Student: What is the target, and where does the binder sit on it?

Tutor: It is thioredoxin from Lactobacillus, a small redox protein. The binder, an antibody Fv, is modelled against a site made of strand, helix and neighbouring loops. However plausible they sound, all the structures and binding effects here are computed, not measured.

Student: The target sequence is: MIKNSLNTIPDNAVLYFDNDWCAQCYGETNVVKDFTQIVGDVVPFYEINVNEKPELAQKFEVWSAPSIVLIKNGKKVDQFSKFLNFNQFKTLFNYYFSSLKSKEVKEHAR

The starting design is: VH: QVQLQESGPGLVKPSETLSLTCTVSGFSISKLTWHWVRQAPGKGLEWLGVIVNGEDKEYNTPFTSRLTISVDTSKNQFSLKLSSVTAADTAVYYCARVNEMALQHWGQGTLVTVSS VL: EIVLTQSPDFQSVTPKEKVTITCRASQSVDDGLHWYQQKPDQSPKLLIKHASTLESGIPSRFSGSGSGTDFTLTINSLEAEDAATYYCQQYYTWPATFGQGTKLEIK

Here is the predicted structure of the unmutated complex.
Amino acid sequence: MIKNSLNTIPDNAVLYFDNDWCAQCYGETNVVKDFTQIVGDVVPFYEINVNEKPELAQKFEVWSAPSIVLIKNGKKVDQFSKFLNFNQFKTLFNYYFSSLKSKEVKEHAR
Amino acid sequence: QVQLQESGPGLVKPSETLSLTCTVSGFSISKLTWHWVRQAPGKGLEWLGVIVNGEDKEYNTPFTSRLTISVDTSKNQFSLKLSSVTAADTAVYYCARVNEMALQHWGQGTLVTVSS
Amino acid sequence: EIVLTQSPDFQSVTPKEKVTITCRASQSVDDGLHWYQQKPDQSPKLLIKHASTLESGIPSRFSGSGSGTDFTLTINSLEAEDAATYYCQQYYTWPATFGQGTKLEIK
Repeated sequence: MIKNSLNTIPDNAVLYFDNDWCAQCYGETNVVKDFTQIVGDVVPFYEINVNEKPELAQKFEVWSAPSIVLIKNGKKVDQFSKFLNFNQFKTLFNYYFSSLKSKEVKEHAR
Repeated sequence: QVQLQESGPGLVKPSETLSLTCTVSGFSISKLTWHWVRQAPGKGLEWLGVIVNGEDKEYNTPFTSRLTISVDTSKNQFSLKLSSVTAADTAVYYCARVNEMALQHWGQGTLVTVSS
Repeated sequence: EIVLTQSPDFQSVTPKEKVTITCRASQSVDDGLHWYQQKPDQSPKLLIKHASTLESGIPSRFSGSGSGTDFTLTINSLEAEDAATYYCQQYYTWPATFGQGTKLEIK
């Protein structure tokens, strides 16, 4: 399930930023929803609207939408300022989160 | 404006430890993802290892017993130590930064020669 | 470990011709495959990311295609400055391996 409220920075998270003018965000939101059903609660996913939460966009240096920000150990490890398809999400998840007590992540990557 | 620069001794004796430092400007080493890659003369690129957010490390399998990657956040540097070197470890060593899961920024490389 | 095999290892090419370089992965890497150019005595330079996305500042004569195990880098109308060694890299999983390289020389 995608979360819509980010109050503290989790140790691990995927932050999905959209805005009100984003043509590609309709497709990206669907991709994010589909992917979160596969990975369960291994890493929380957040949807952040830049128009509603401009302070979070500034904090994570998000200048366009859709954007994906990856958090590991409480800090940003990478950022994508473009549309990502399902396979690209699978690749980024395996790349950055396969080492997290890797039992659950490795099962999905097999 | 993002710059990475490798530094360290250009000559190392066999059986000793190779030690290199990557100095970074434009980004904090405690964030993002940083790699070491090497290239033996006339050969291809070889991935050595990664440090994520100055904390999590992964090493290429052949190097797990000899390679250590470390961080000095006060100097904005990350370093590589490779122990028990042989002539096969002679290479140009590169540090690099990831963006969108690709090695977008590379240092200029530094040649390390392992020779008596 | 995922092994990447490039073809050819070496190609002597004529300017203005179309050049095709392939990369085959030992197992699927989806689109987690990138291409780099390395000119003599220089650092590698990112050309193509995610199989087909052209990096900013790279000439449009370069393109990439493929997914899964079979990938292609194409140079449409080769320029003399394109003489270099080209590497594919997968980063679908650890370790992030490189292909052995393809060297292009001007004929």

How do we name the residues?

Tutor: H: and L: mark the binder's heavy and light chains, and target residues have no prefix. Numbering runs sequentially along each chain, without an antibody numbering scheme. The starting design is our first lead.

Student: L:Y92 in CDR-L3 rests against T91. Assume L:Y92F were introduced. Is binding predicted to drop?

Tutor: No, it's predicted to stay about level, so the lead is unchanged. Phenylalanine only grazes T91, and the lost hydroxyl seems to matter little.

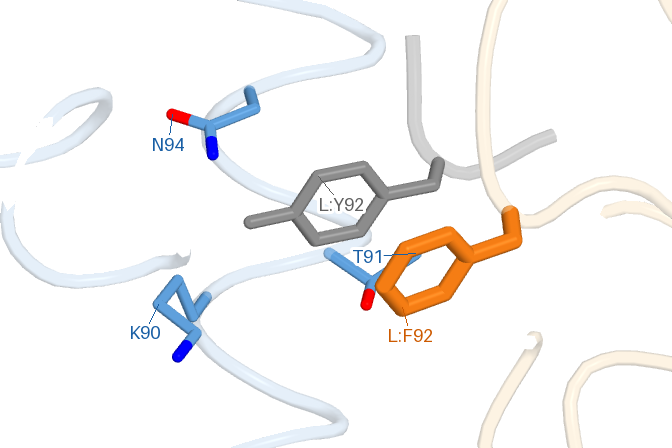
L:Y92F beside target K90, T91 and N94, with the old side chain gray, the new one orange and target residues blue. Here and below, any dashes link polar atoms that lie close in one sampled model; the text counts only contacts that most of the models share.

Student: H:K31 in CDR-H1 just brushes K76, while H:D56 in CDR-H2 forms a salt bridge with K72 and a hydrogen bond to N73. How would H:K31W with H:D56W change the interaction?

Tutor: They would be expected to weaken it. This candidate has no reliable modelled pose. Trading a salt bridge for a bulky ring is a plausible cost, but either edit could be responsible.

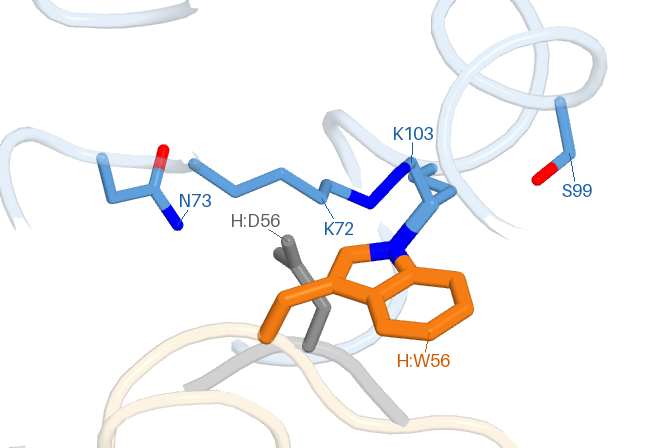
H:D56W with target K72, N73, S99 and K103.

Student: H:L32 in CDR-H1 lies against K76, and their backbones share a hydrogen bond. Would H:L32T hurt how this binder sticks?

Tutor: Yes, it's predicted to hurt badly. The new contacts are uncertain. Threonine has the same backbone groups, so the loss probably comes from its shorter, more polar side chain.

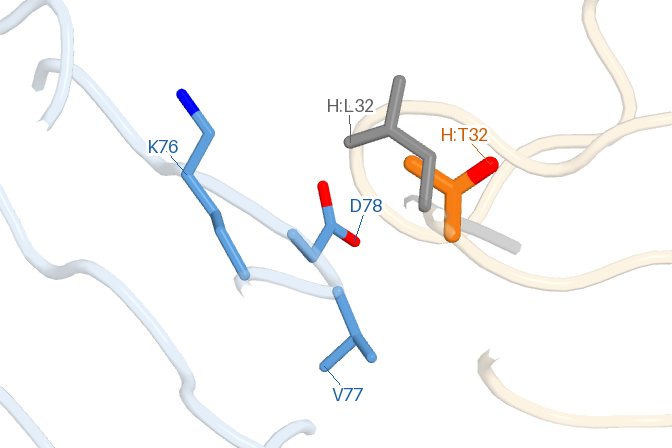
H:L32T with target K76, V77 and D78.

Student: Assume H:L32V were introduced instead, keeping that neighbour of K76 hydrophobic. Is binding predicted to drop?

Tutor: Yes, it's predicted to drop steeply, again without a trustworthy pose. Hydrophobicity alone seems insufficient. Valine and threonine both branch next to the backbone and lack leucine's reach, which may be needed to seat this loop.

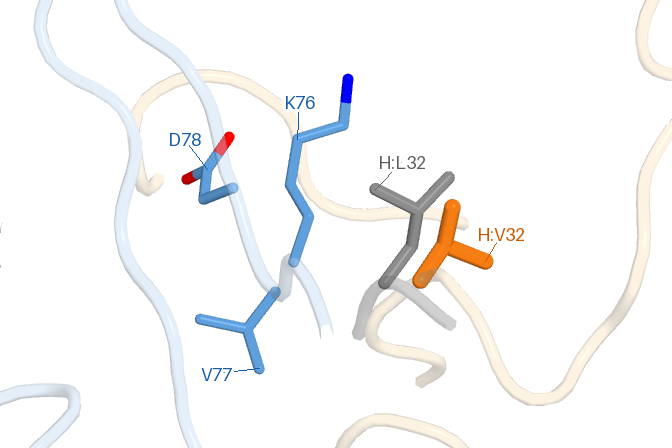
H:L32V laid onto the earlier design's pose, with target K76, V77 and D78.

Student: L:G32 in CDR-L1 hardly reaches T91. How would L:G32Y change the interaction?

Tutor: It likely wouldn't change predicted binding, so the edit isn't kept. Tyrosine lies against Q88 and T91 and hydrogen-bonds to the Q88 backbone, while H:S30 gains a hydrogen bond to K75. These added contacts don't explain the level result.

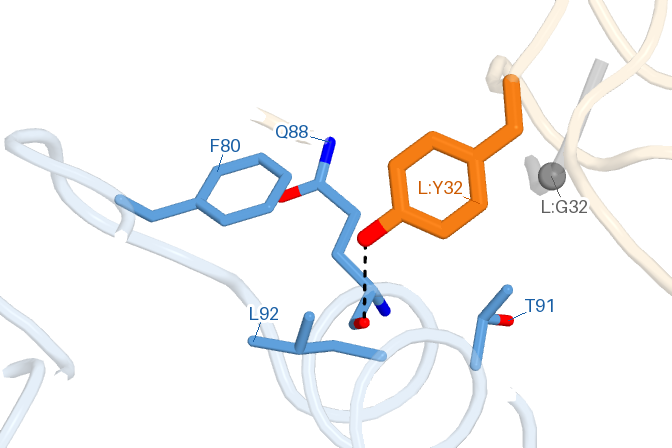
L:G32Y with target F80, Q88, T91 and L92.

Student: Back to H:D56, the partner of K72 and N73. Would H:D56K hurt binding?

Tutor: Yes, it's predicted to hurt a great deal. No dependable pose emerges, but reversing the charge probably turns attraction to K72 into repulsion.

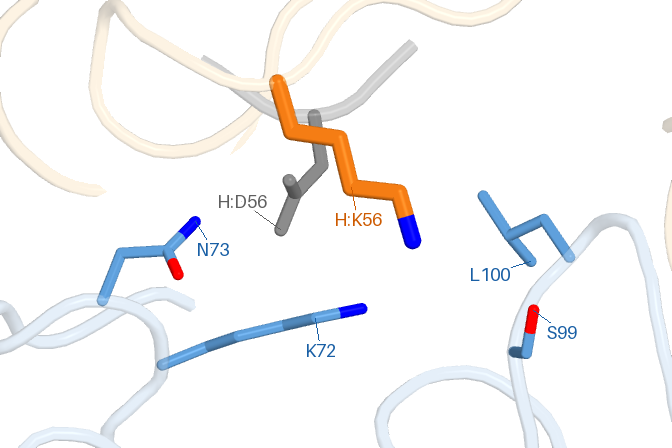
H:D56K with target K72, N73, S99 and L100.

Student: H:E55 in CDR-H2 forms a salt bridge with K75, and touches and hydrogen-bonds to N73. H:E100 in CDR-H3 leans on F80, bonds to D78 through its own backbone, and hydrogen-bonds to the S81 backbone. Assume H:E55D and H:E100V were introduced. Is binding predicted to drop?

Tutor: Yes, a large drop is predicted, and the pose is unresolved. Aspartate keeps the charge but shortens the reach, and valine's side chain cannot hydrogen-bond to S81. Either change, or both, could matter.

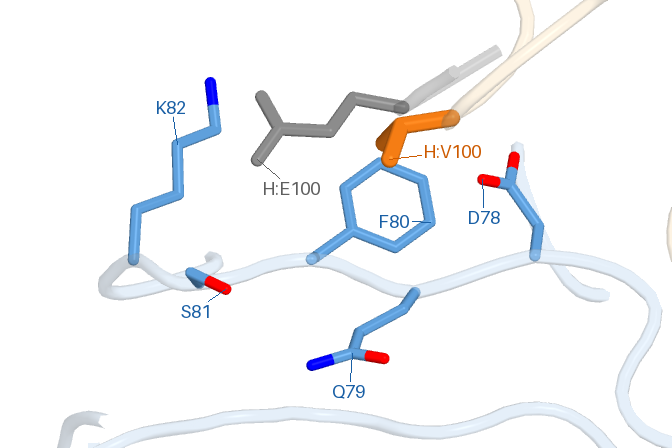
H:E100V laid onto the earlier design's pose, with target D78, Q79, F80, S81 and K82.

Student: H:M101 in CDR-H3 nestles among target F80, L92, Y95 and Y96, with its backbone hydrogen-bonded to D78. Would H:M101Y hurt how the binder sticks?

Tutor: Yes, it's predicted to hurt severely. The tyrosine can't be placed with confidence. Flexible methionine probably fits this hydrophobic pocket in a way that a rigid ring cannot.

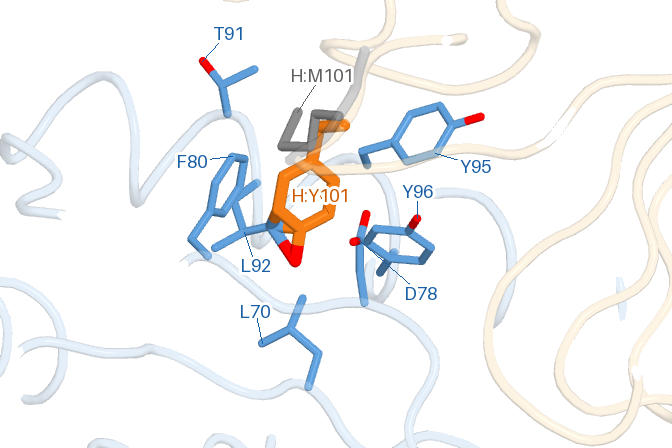
H:M101Y with target D78, F80, L92, Y95 and Y96.

Student: L:D31 in CDR-L1 touches Q88 and hydrogen-bonds to it. How would L:D31T change the interaction?

Tutor: It would weaken it, by prediction. The geometry is uncertain, though a hydroxyl may be a poor substitute for the carboxylate beside Q88.

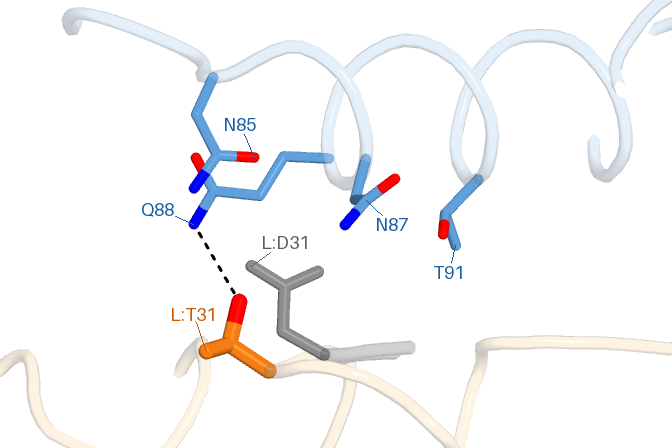
L:D31T with target N85, N87, Q88 and T91.

Student: Assume H:L32G and L:D31S were introduced together, replacing those partners of K76 and Q88. Is binding predicted to drop?

Tutor: Yes, it's predicted to fall sharply, with no settled pose. That fits the earlier losses on replacing this leucine or this aspartate, although their shares here can't be separated.

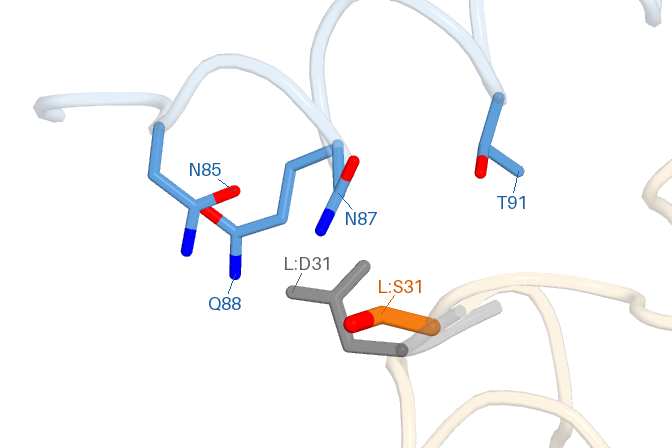
L:D31S with target N85, N87, Q88 and T91.

Student: The current lead is still the starting design, where H:K31 only skims K76. How would H:K31E change the interaction?

Tutor: It would be expected to strengthen it, and this candidate becomes the current lead. The glutamate settles against K75. An acid probably suits the neighbourhood of K75 and K76 better than another lysine does, though no salt bridge is modelled for it.

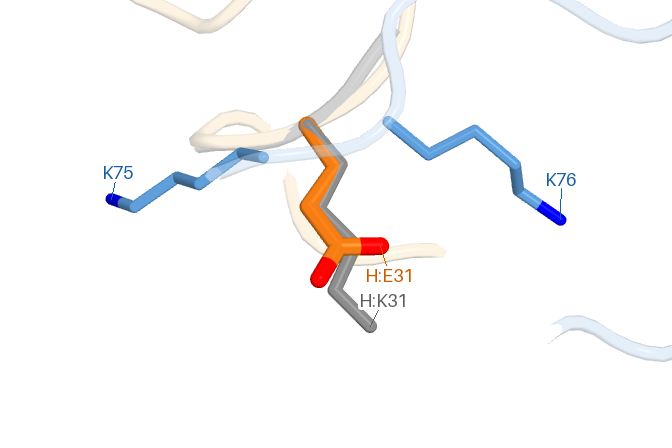
H:K31E with target K75 and K76.

Student: In that lead, H:N53 in CDR-H2 hydrogen-bonds to the K72 backbone and contacts K75 and V77. Would H:N53G hurt binding?

Tutor: No, it's predicted to help, actually, so it joins H:K31E in the current lead. Glycine makes only glancing contact with K75 and V77, so the contacts don't explain the gain. Perhaps it relieves crowding or lets the loop turn more easily.

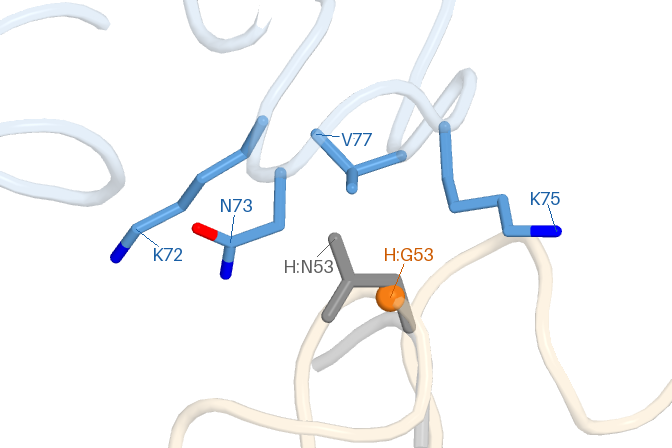
H:N53G with target K72, N73, K75 and V77.

Student: Here H:E100 and H:M101 both touch F80 and bond to D78 through their backbones. The glutamate also bonds to S81, and the methionine meets target L92 and Y95. Assume H:E100D and H:M101F were introduced. Is binding predicted to drop?

Tutor: Yes, it's predicted to drop a long way. Both keep their D78 and F80 contacts, but aspartate loses the S81 bond, and phenylalanine meets T91, Y95 and Y96 while losing target L92. Shorter reach, a poorer pocket fit or both may be responsible, in keeping with the earlier candidates at these positions.

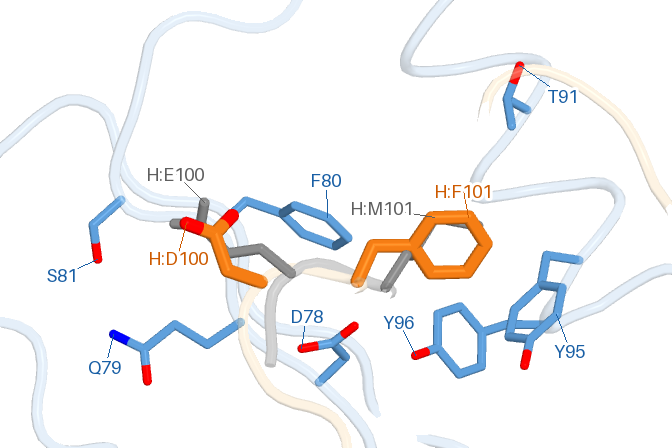
H:E100D and H:M101F with target D78, F80, S81, T91, Y95 and Y96.

Student: H:G53 in the current lead scarcely meets K75 and V77. How would H:G53D change the interaction?

Tutor: It would weaken predicted binding, so glycine stays. Aspartate contacts K72, N73 and V77 and hydrogen-bonds to N73. Since asparagine and aspartate both touch more of the target than glycine yet fare worse, fitting them in may cost more than their contacts return.

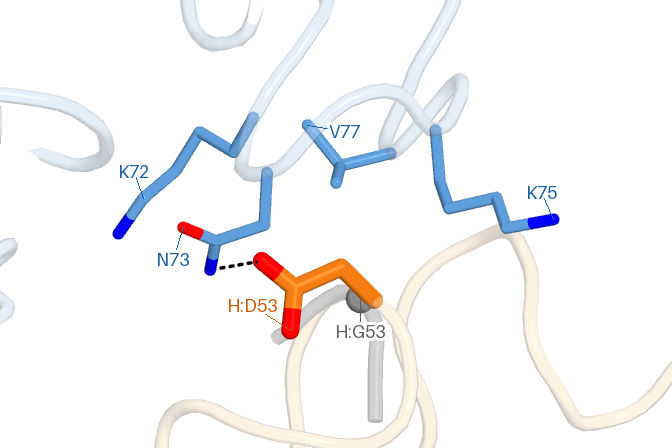
H:G53D with target K72, N73, K75 and V77.

Student: In the current lead, L:G32 has no consistent target contact, and L:Y91 in CDR-L3 rests on T91. Would L:G32F with L:Y91S hurt how the binder sticks?

Tutor: No, they're predicted to help greatly, and both are kept. Phenylalanine lies against F80, Q88 and T91, while serine just grazes Y95. L:D30 now touches and hydrogen-bonds to Q88, and L:D31 gains a salt bridge with K82. Meanwhile H:H35 loses its hydrogen bond to Y95, H:T33 its packing against Y96, and H:D56 its packing against K72, though that salt bridge remains.

The small serine may make room for the new ring, which would fit L:G32Y bringing no gain while L:Y91 is present. But that candidate has a different ring and background, so neither edit can take the credit alone.

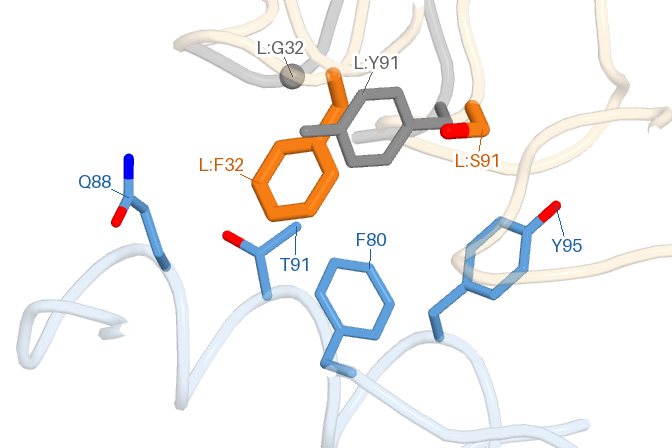
L:G32F and L:Y91S with target F80, Q88, T91 and Y95.

Student: Which design comes out best overall?

Tutor: The one carrying H:K31E, H:N53G, L:G32F and L:Y91S. It is predicted to bind far better than the start, and its interface is modelled with confidence.

Its sequence is: VH: QVQLQESGPGLVKPSETLSLTCTVSGFSISELTWHWVRQAPGKGLEWLGVIVGGEDKEYNTPFTSRLTISVDTSKNQFSLKLSSVTAADTAVYYCARVNEMALQHWGQGTLVTVSS VL: EIVLTQSPDFQSVTPKEKVTITCRASQSVDDFLHWYQQKPDQSPKLLIKHASTLESGIPSRFSGSGSGTDFTLTINSLEAEDAATYYCQQSYTWPATFGQGTKLEIK

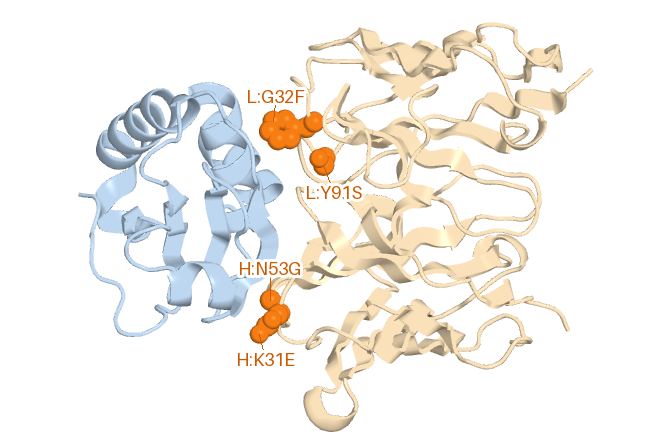
The whole final complex, with the target pale blue, the binder pale orange and side chains that differ from the start as orange spheres.

Student: So what does this target want from a binder?

Tutor: The predictions favor hydrogen bonds along the target's strand, from H:L32 to K76, H:T33 to V77, and the CDR-H3 backbone to D78. They favor leucine at H:32, a flexible methionine at H:101 among target F80, L92 and Y95, and probably a glutamate at H:100 long enough to reach S81, though that position never changes alone.

Near K72 and K75, they favor acids at H:56 and H:31, with glycine at H:53. On the helix side, they favor aspartate at L:31 beside Q88 and K82, and phenylalanine at L:32 paired with serine at L:91. L:W94 covers Y95, and either tyrosine or phenylalanine serves at L:92.

The things to avoid, by these predictions, are short branched residues at H:32, rings at H:101, lysine at H:31 or H:56, and asparagine or aspartate at H:53, even though they add contacts.